Substitutions in a minibinder for a Bacillus DUF1878 protein

The target is a DUF1878 domain-containing protein from a Bacillus species.

Target sequence: MRGRGRGMNMGLEKLAEKIAMLEFHQKLLLQMISGNKDKFNKLIIQKAVTEKELTVINELCEKLSIELEEQKAEGFVHFHPLFEEFTDAIRHKLQPKETVHAMFDQGIFMPLMTEFKKYV

Starting binder: SDEERVKEYMEIWEKLFKEGERIKAELQKIKDEKKQARKDAKENNAPDEVKEELEREKKIIKELEVRVANIEKTSKKLLEKIMKLKEKVAAQ

Predicted starting complex, target first:
Amino acid sequence: MRGRGRGMNMGLEKLAEKIAMLEFHQKLLLQMISGNKDKFNKLIIQKAVTEKELTVINELCEKLSIELEEQKAEGFVHFHPLFEEFTDAIRHKLQPKETVHAMFDQGIFMPLMTEFKKYV
Amino acid sequence: SDEERVKEYMEIWEKLFKEGERIKAELQKIKDEKKQARKDAKENNAPDEVKEELEREKKIIKELEVRVANIEKTSKKLLEKIMKLKEKVAAQ
């Protein structure tokens, strides 16, 4: 469709991507040393998750957190469809059970992760 | 425990350091290949379009070299932080 490899050397493009991921992982390690961000940051580094991919996960979790509060206000008590959206988005690199526990232990998206722990 | 955390930080740092060394070596290999390509383009009187593309790639390589140098500086700073934490943990 698009002529993507033709405007840039594929070796240089791949190398630039590796550099970007390493820069990102260095920031994550600094956060771990400086604070209480060990569990999820470690998982991100270990599974070679890119900054782009993490941004997508965070945006999804923000969306799902809003949906969770709306559904709770409407009287819902089961949130498995939200959990399925989450797992579908992450399964290509991250296992759902270990990811939910890591996010919960790191203290991020707590209302959402509290509910998701019930399904893992 | 704090000792286990320091060990984990060192293991992660080593992984990132080794990846940085691999990236540096790969960048040097590409740099050398492109230097030879520019030399060949001059010797063979290559079209201006070919020479211009090679000059664009040279600029990209220079930018990546700056980023690798910054990665190396950050790696040293991270190691210093881990070693300070290790000393603090050892002192109880």

All structures and binding changes here are computational predictions, not experimental observations.

What does I60F + K81V do in the binder's second helix? It ranks about level with the start, which remains the working design. Binder Phe60 reaches target Leu12 and Ala16, whereas isoleucine only grazed Met8. Binder position 81 trades target Leu30 for Ile33.

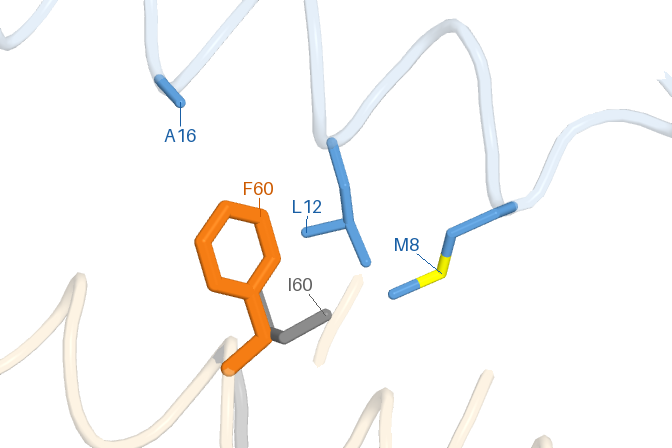
I60F near target Met8, Leu12 and Ala16, with the old side chain gray, the new one orange and target residues blue. The close-ups each come from a single predicted structure, whose polar contacts are dashed; a bond that most other predictions lack is treated as absent in the text.

How does Y9F + L64T + S75T fare? Predicted affinity is little changed, so it is set aside. Lacking a hydroxyl, first-helix Phe9 loses hydrogen bonds to target Met32 and Asp38 but keeps its packing. Binder Thr64 loosens against target Ile19, while binder Thr75 and Arg5 gain hydrogen bonds, perhaps compensating.

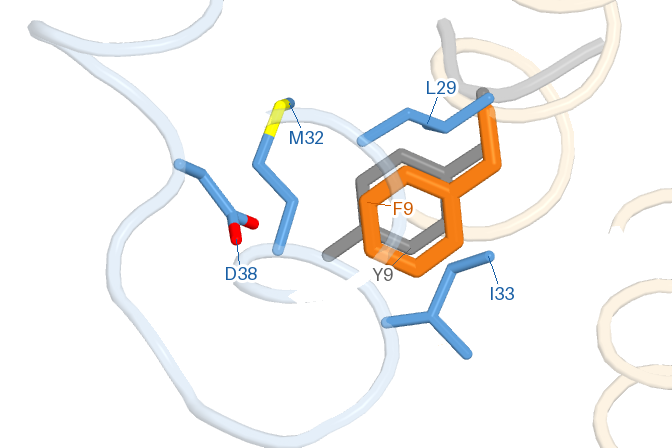
Y9F with target Leu29, Met32, Ile33 and Asp38.

What about R5K + E19T + E53K? The ranking holds steady, and the working design stays. Binder Lys5, still positive, preserves the salt bridge to target Asp38. Binder Thr19 settles against target Leu22, and position 53 remains peripheral.

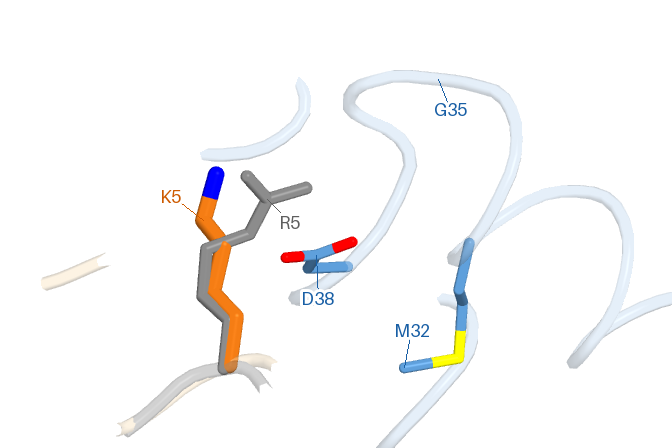
R5K with target Met32, Gly35 and Asp38.

Does I23V + E57N + L78Y alter the picture? No real affinity change is expected, and none of these is kept. The binder's smaller Val23 gives up target Lys18 and Leu22. Its Asn57 still meets target Leu12, and Tyr78 covers target Gln26, Leu29 and Leu30 as leucine did.

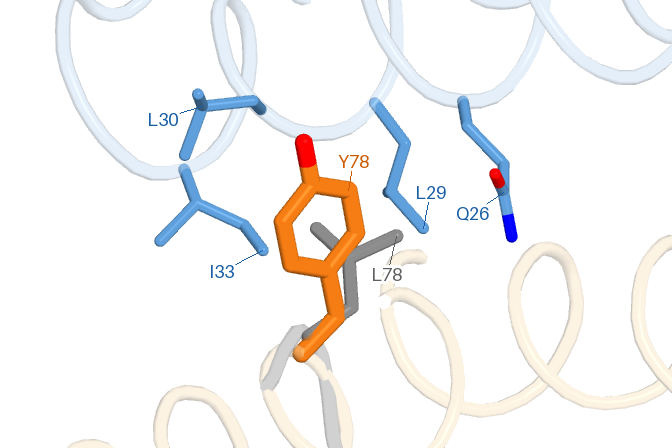
L78Y with target Gln26, Leu29, Leu30 and Ile33.

Where does I12L + E57D + I71R rank? Alongside the working design, without replacing it. Binder Leu12 retains its hydrophobic partners and adds target Lys42. Binder Arg71 leaves target Ile19 and Glu23 but packs and hydrogen-bonds against Gln26, possibly an even exchange.

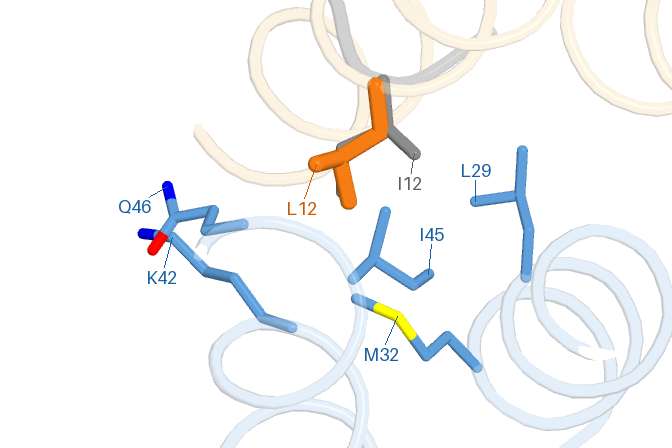
I12L with target Leu29, Met32, Lys42, Ile45 and Gln46.

What follows from L27T + K81R, one in each helix? This step ranks much the same and is dropped. Binder Thr27 still touches target Leu15, and binder Arg81 lies against target Leu30, as lysine's long chain did.

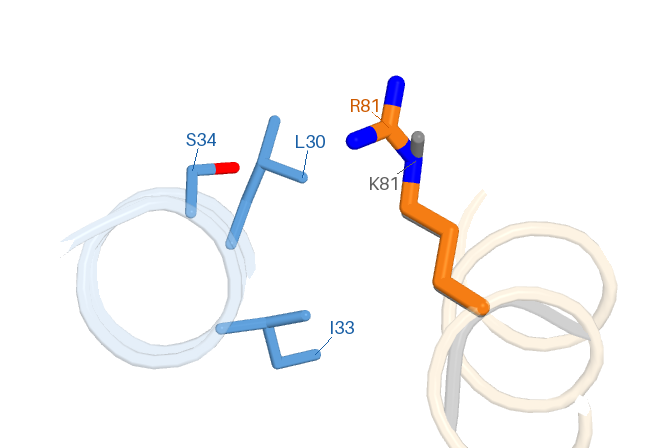
K81R with target Leu30, Ile33 and Ser34.

How does the second helix take R67D + I71Q? Expected affinity barely moves, and the working design stands. Binder Asp67 replaces a salt bridge to target Glu23 with like charges in proximity, while binder Gln71 sheds packing but adds a hydrogen bond to target Gln26. The salt bridge thus seems dispensable.

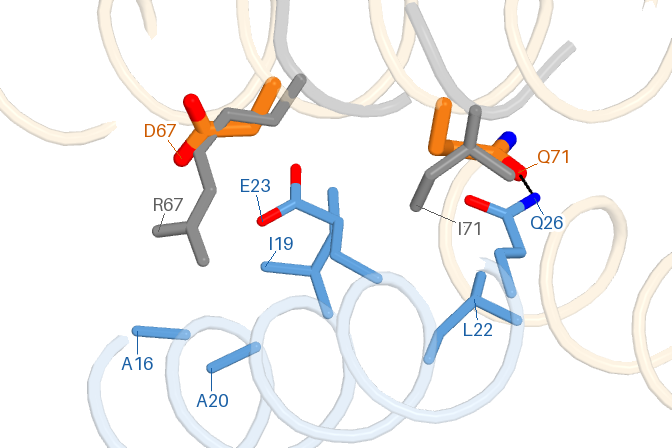
R67D + I71Q with target Ala16, Ile19, Ala20, Leu22, Glu23 and Gln26.

And E57Q + L64F, in that same helix? It also ties and is not adopted. Binder Gln57 hydrogen-bonds to target Asn9, and the Phe64 ring extends leucine's reach to target Leu12 and Leu15. Binder Val68 loses target Ile19, which may offset the gain.

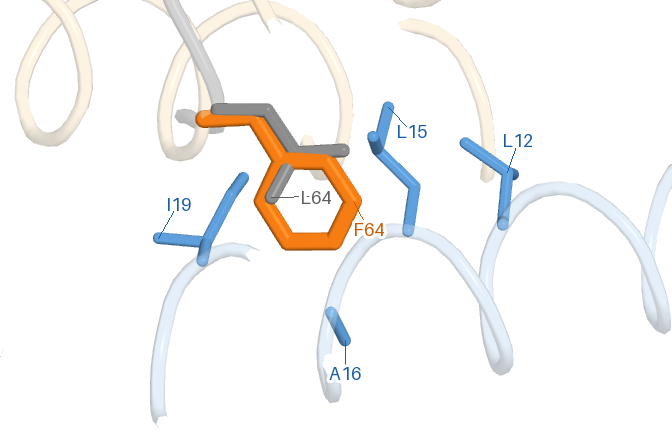
L64F with target Leu12, Leu15, Ala16 and Ile19.

What happens with E8K + L16V in the first helix? The rank is essentially unchanged, so neither carries forward. Binder Lys8 faces target Lys42 with a like charge instead of a salt bridge. Binder Val16 keeps target Leu22 but loses His25, Gln26 and Leu29. The contacts do not explain why this costs so little.

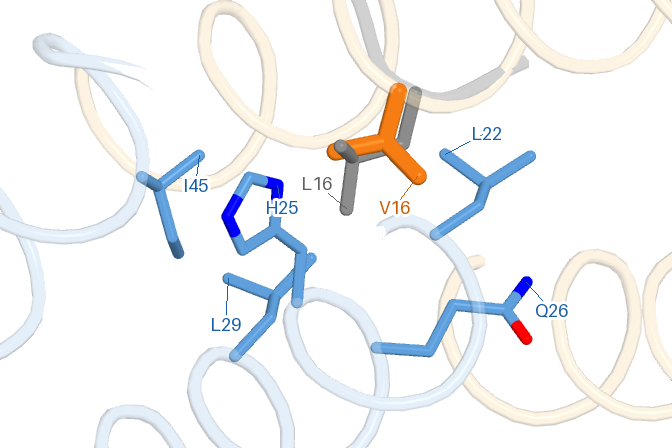
L16V with target Leu22, His25, Gln26, Leu29 and Ile45.

What comes of L16H + E26V + I61V? It ranks on a par with the working design, which is retained. Binder His16 packs less widely than leucine but hydrogen-bonds to the backbone of target Leu22. Binder Val26 cannot salt-bridge to target Lys18, and Val61 stays on target Leu12.

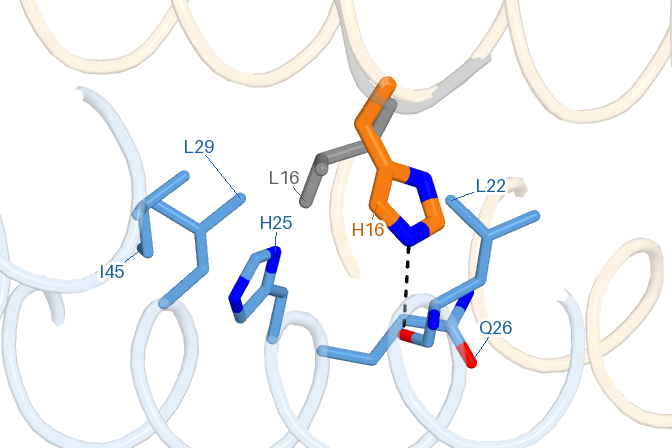
L16H with target Leu22, His25, Gln26, Leu29 and Ile45.

How does the first helix respond to E8D + Y9F + E19F? This step is expected to enhance affinity and becomes the working design. Binder Phe19 lies across target Lys18, Met21 and Leu22, offering a nonpolar face where glutamate hardly made contact. Binder Asp8 keeps the salt bridge to target Lys42. Binder Phe9 again loses its hydrogen bonds, while Arg5 gains bonds to the backbone of target Met32 and Gly35. Since Y9F appeared earlier in a tie, Phe19 is a plausible cause, though it is not tested alone.

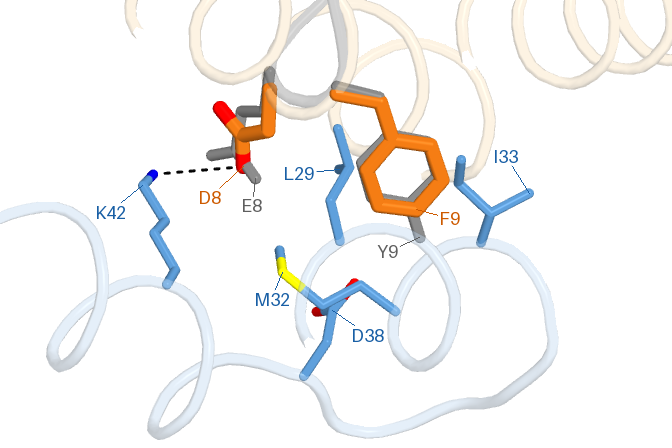
E8D + Y9F with target Leu29, Met32, Ile33, Asp38 and Lys42.

What does I12L + T74N do on this new background? It ranks about equal and is left behind. Binder Leu12 meets the same target residues as isoleucine, suggesting either shape fits. Binder Asn74 only brushes target Gln26, against which threonine packed.

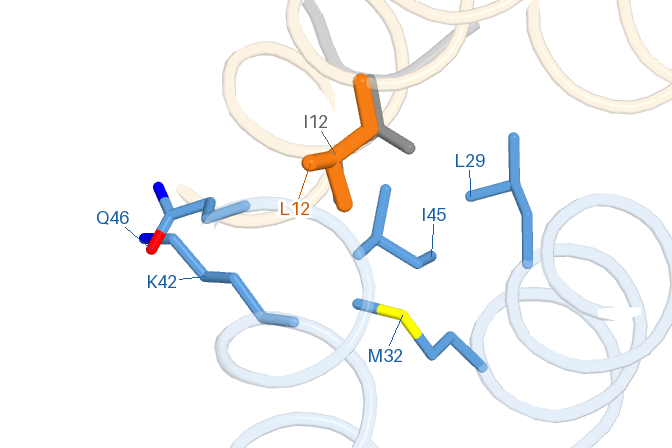
I12L with target Leu29, Met32, Lys42, Ile45 and Gln46.

Where does K15L + L27A land? It ranks higher, and both substitutions enter the working design. Their own contacts do not explain why: binder Leu15, like the lysine, only skims target Ile45 and Gln46, and binder Ala27 stays on target Leu15. A subtle reseating may contribute, since binder Ile12, Leu16 and Glu26 gain packing on target Gln46, Ile45 and Lys18 respectively, though some other packing is lost.

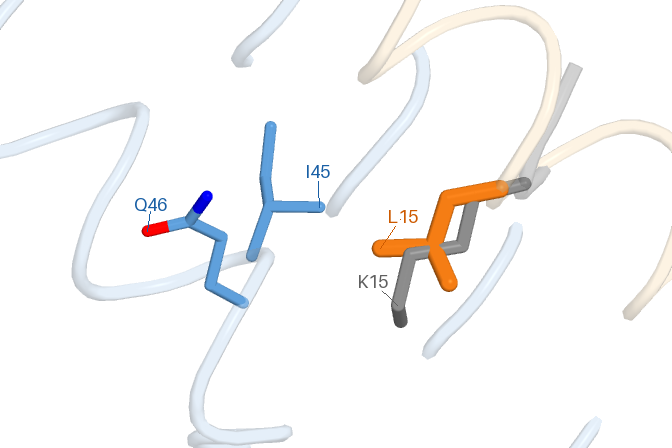
K15L with target Ile45 and Gln46.

What is the effect of R5A + D8Y + I23M? It is expected to reduce affinity sharply and is discarded. Binder Ala5 cannot supply arginine's salt bridge to target Asp38 or its bonds to the Met32 and Gly35 backbone. Binder Tyr8 hydrogen-bonds to target Asp38 but forfeits the Lys42 salt bridge. Binder Met23 loses target Leu22, and binder Glu26 and Ala27 leave target Leu15. Any of these could contribute.

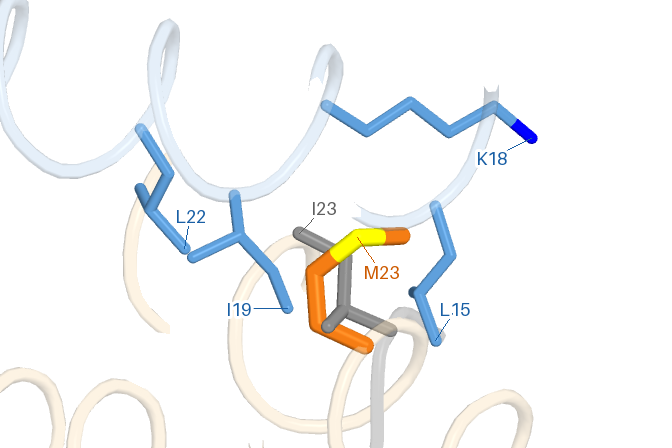
I23M with target Leu15, Lys18, Ile19 and Leu22.

How does R5M + L16Y compare? It ranks far lower, leaving the working design in place. The binder's uncharged Met5 finds no lasting partner, and its bulkier Tyr16 loses target Leu29 and Ile45. Both steep drops remove binder Arg5, whereas lysine there was tolerated, so the missing positive charge is a likely shared cause, though never isolated.

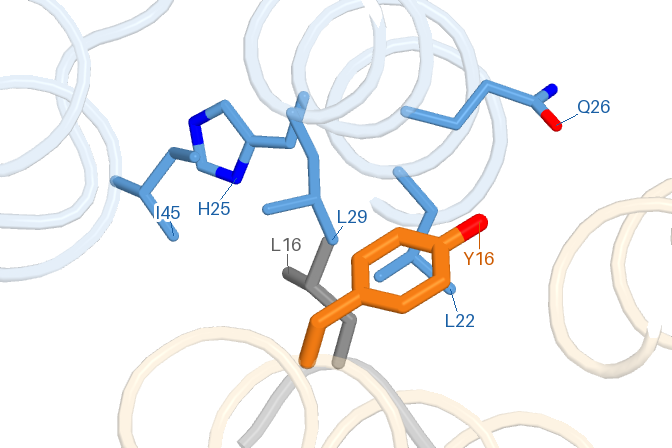
L16Y with target Leu22, His25, Gln26, Leu29 and Ile45.

What does D32P + L64F bring? Little change in predicted affinity, so it is passed over. Binder position 32 has no stable target contact either way. Binder Phe64 adds target Leu12, but Val68 again loses target Ile19, and binder Ala27 and Ile30 lose target Leu15. The ring may simply displace its neighbors' packing.

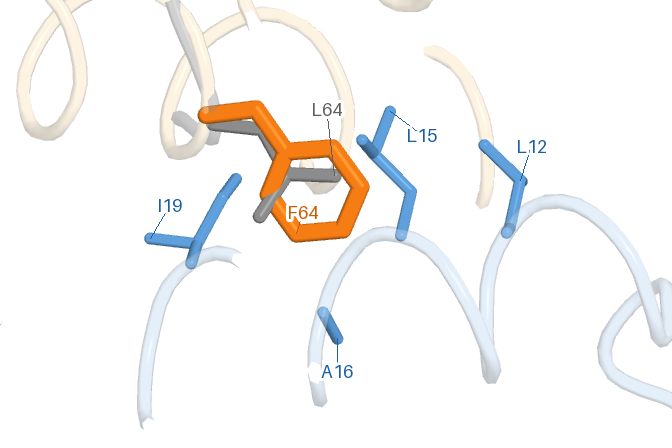
L64F with target Leu12, Leu15, Ala16 and Ile19.

Does E55A + E57D shift the ranking? Not appreciably, and the working design is unchanged. Binder position 55 stays off the interface, while the shorter Asp57 still rests on target Leu12.

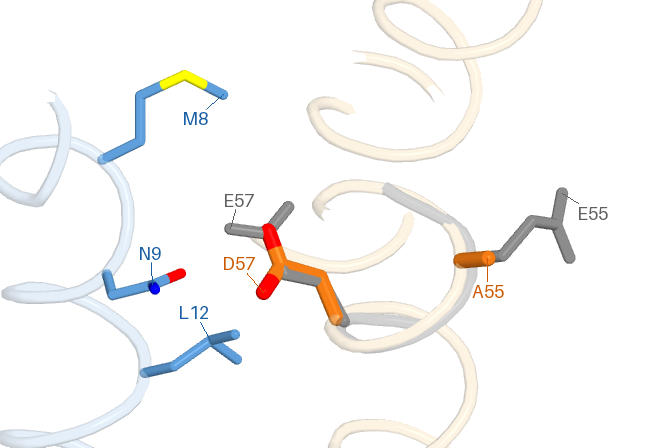
E55A + E57D with target Met8, Asn9 and Leu12.

The best design overall carries E8D + Y9F + K15L + E19F + L27A. It ranks higher than the start and has a confidently predicted interface.

Final binder: SDEERVKDFMEIWELLFKFGERIKAEAQKIKDEKKQARKDAKENNAPDEVKEELEREKKIIKELEVRVANIEKTSKKLLEKIMKLKEKVAAQ

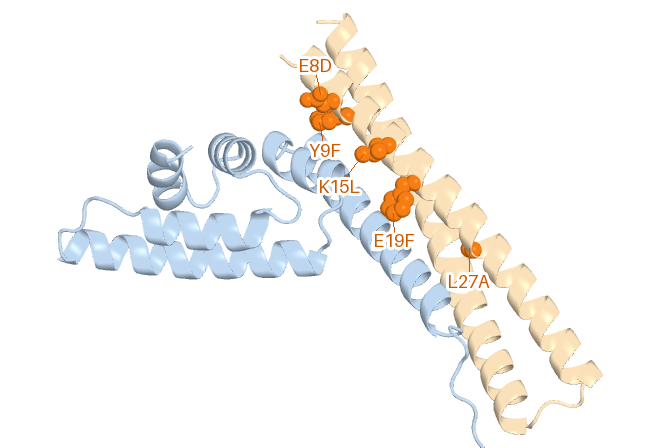
The final complex, with the target pale blue, the binder pale orange and side chains that differ from the start as orange spheres.

What does this target want from a binder? The predictions favor two helices laying nonpolar side chains along its hydrophobic helical face. Binder Phe9, Ile12, Trp13, Leu16, Leu78 and Ile82 cover the region around target Leu29 and Ile33. Binder Ile23, Ile30, Ile61, Leu64, Val68 and Ile71 cover the stretch from target Leu12 to Leu22. The higher-ranking designs also place phenylalanine at binder position 19, against target Met21 and Leu22, and the best pairs leucine at 15 with alanine at 27.

Among charged contacts, the predictions most favor a positive side chain at binder position 5, facing target Asp38. The salt bridges from binder positions 8, 26 and 67 appear more expendable, and extra bulk at 60, 64 or 78 brings no evident gain. The main thing to avoid is an uncharged residue at 5. Tyrosine at 8 or 16 and methionine at 23 also warrant caution, although each appears only alongside the loss of Arg5.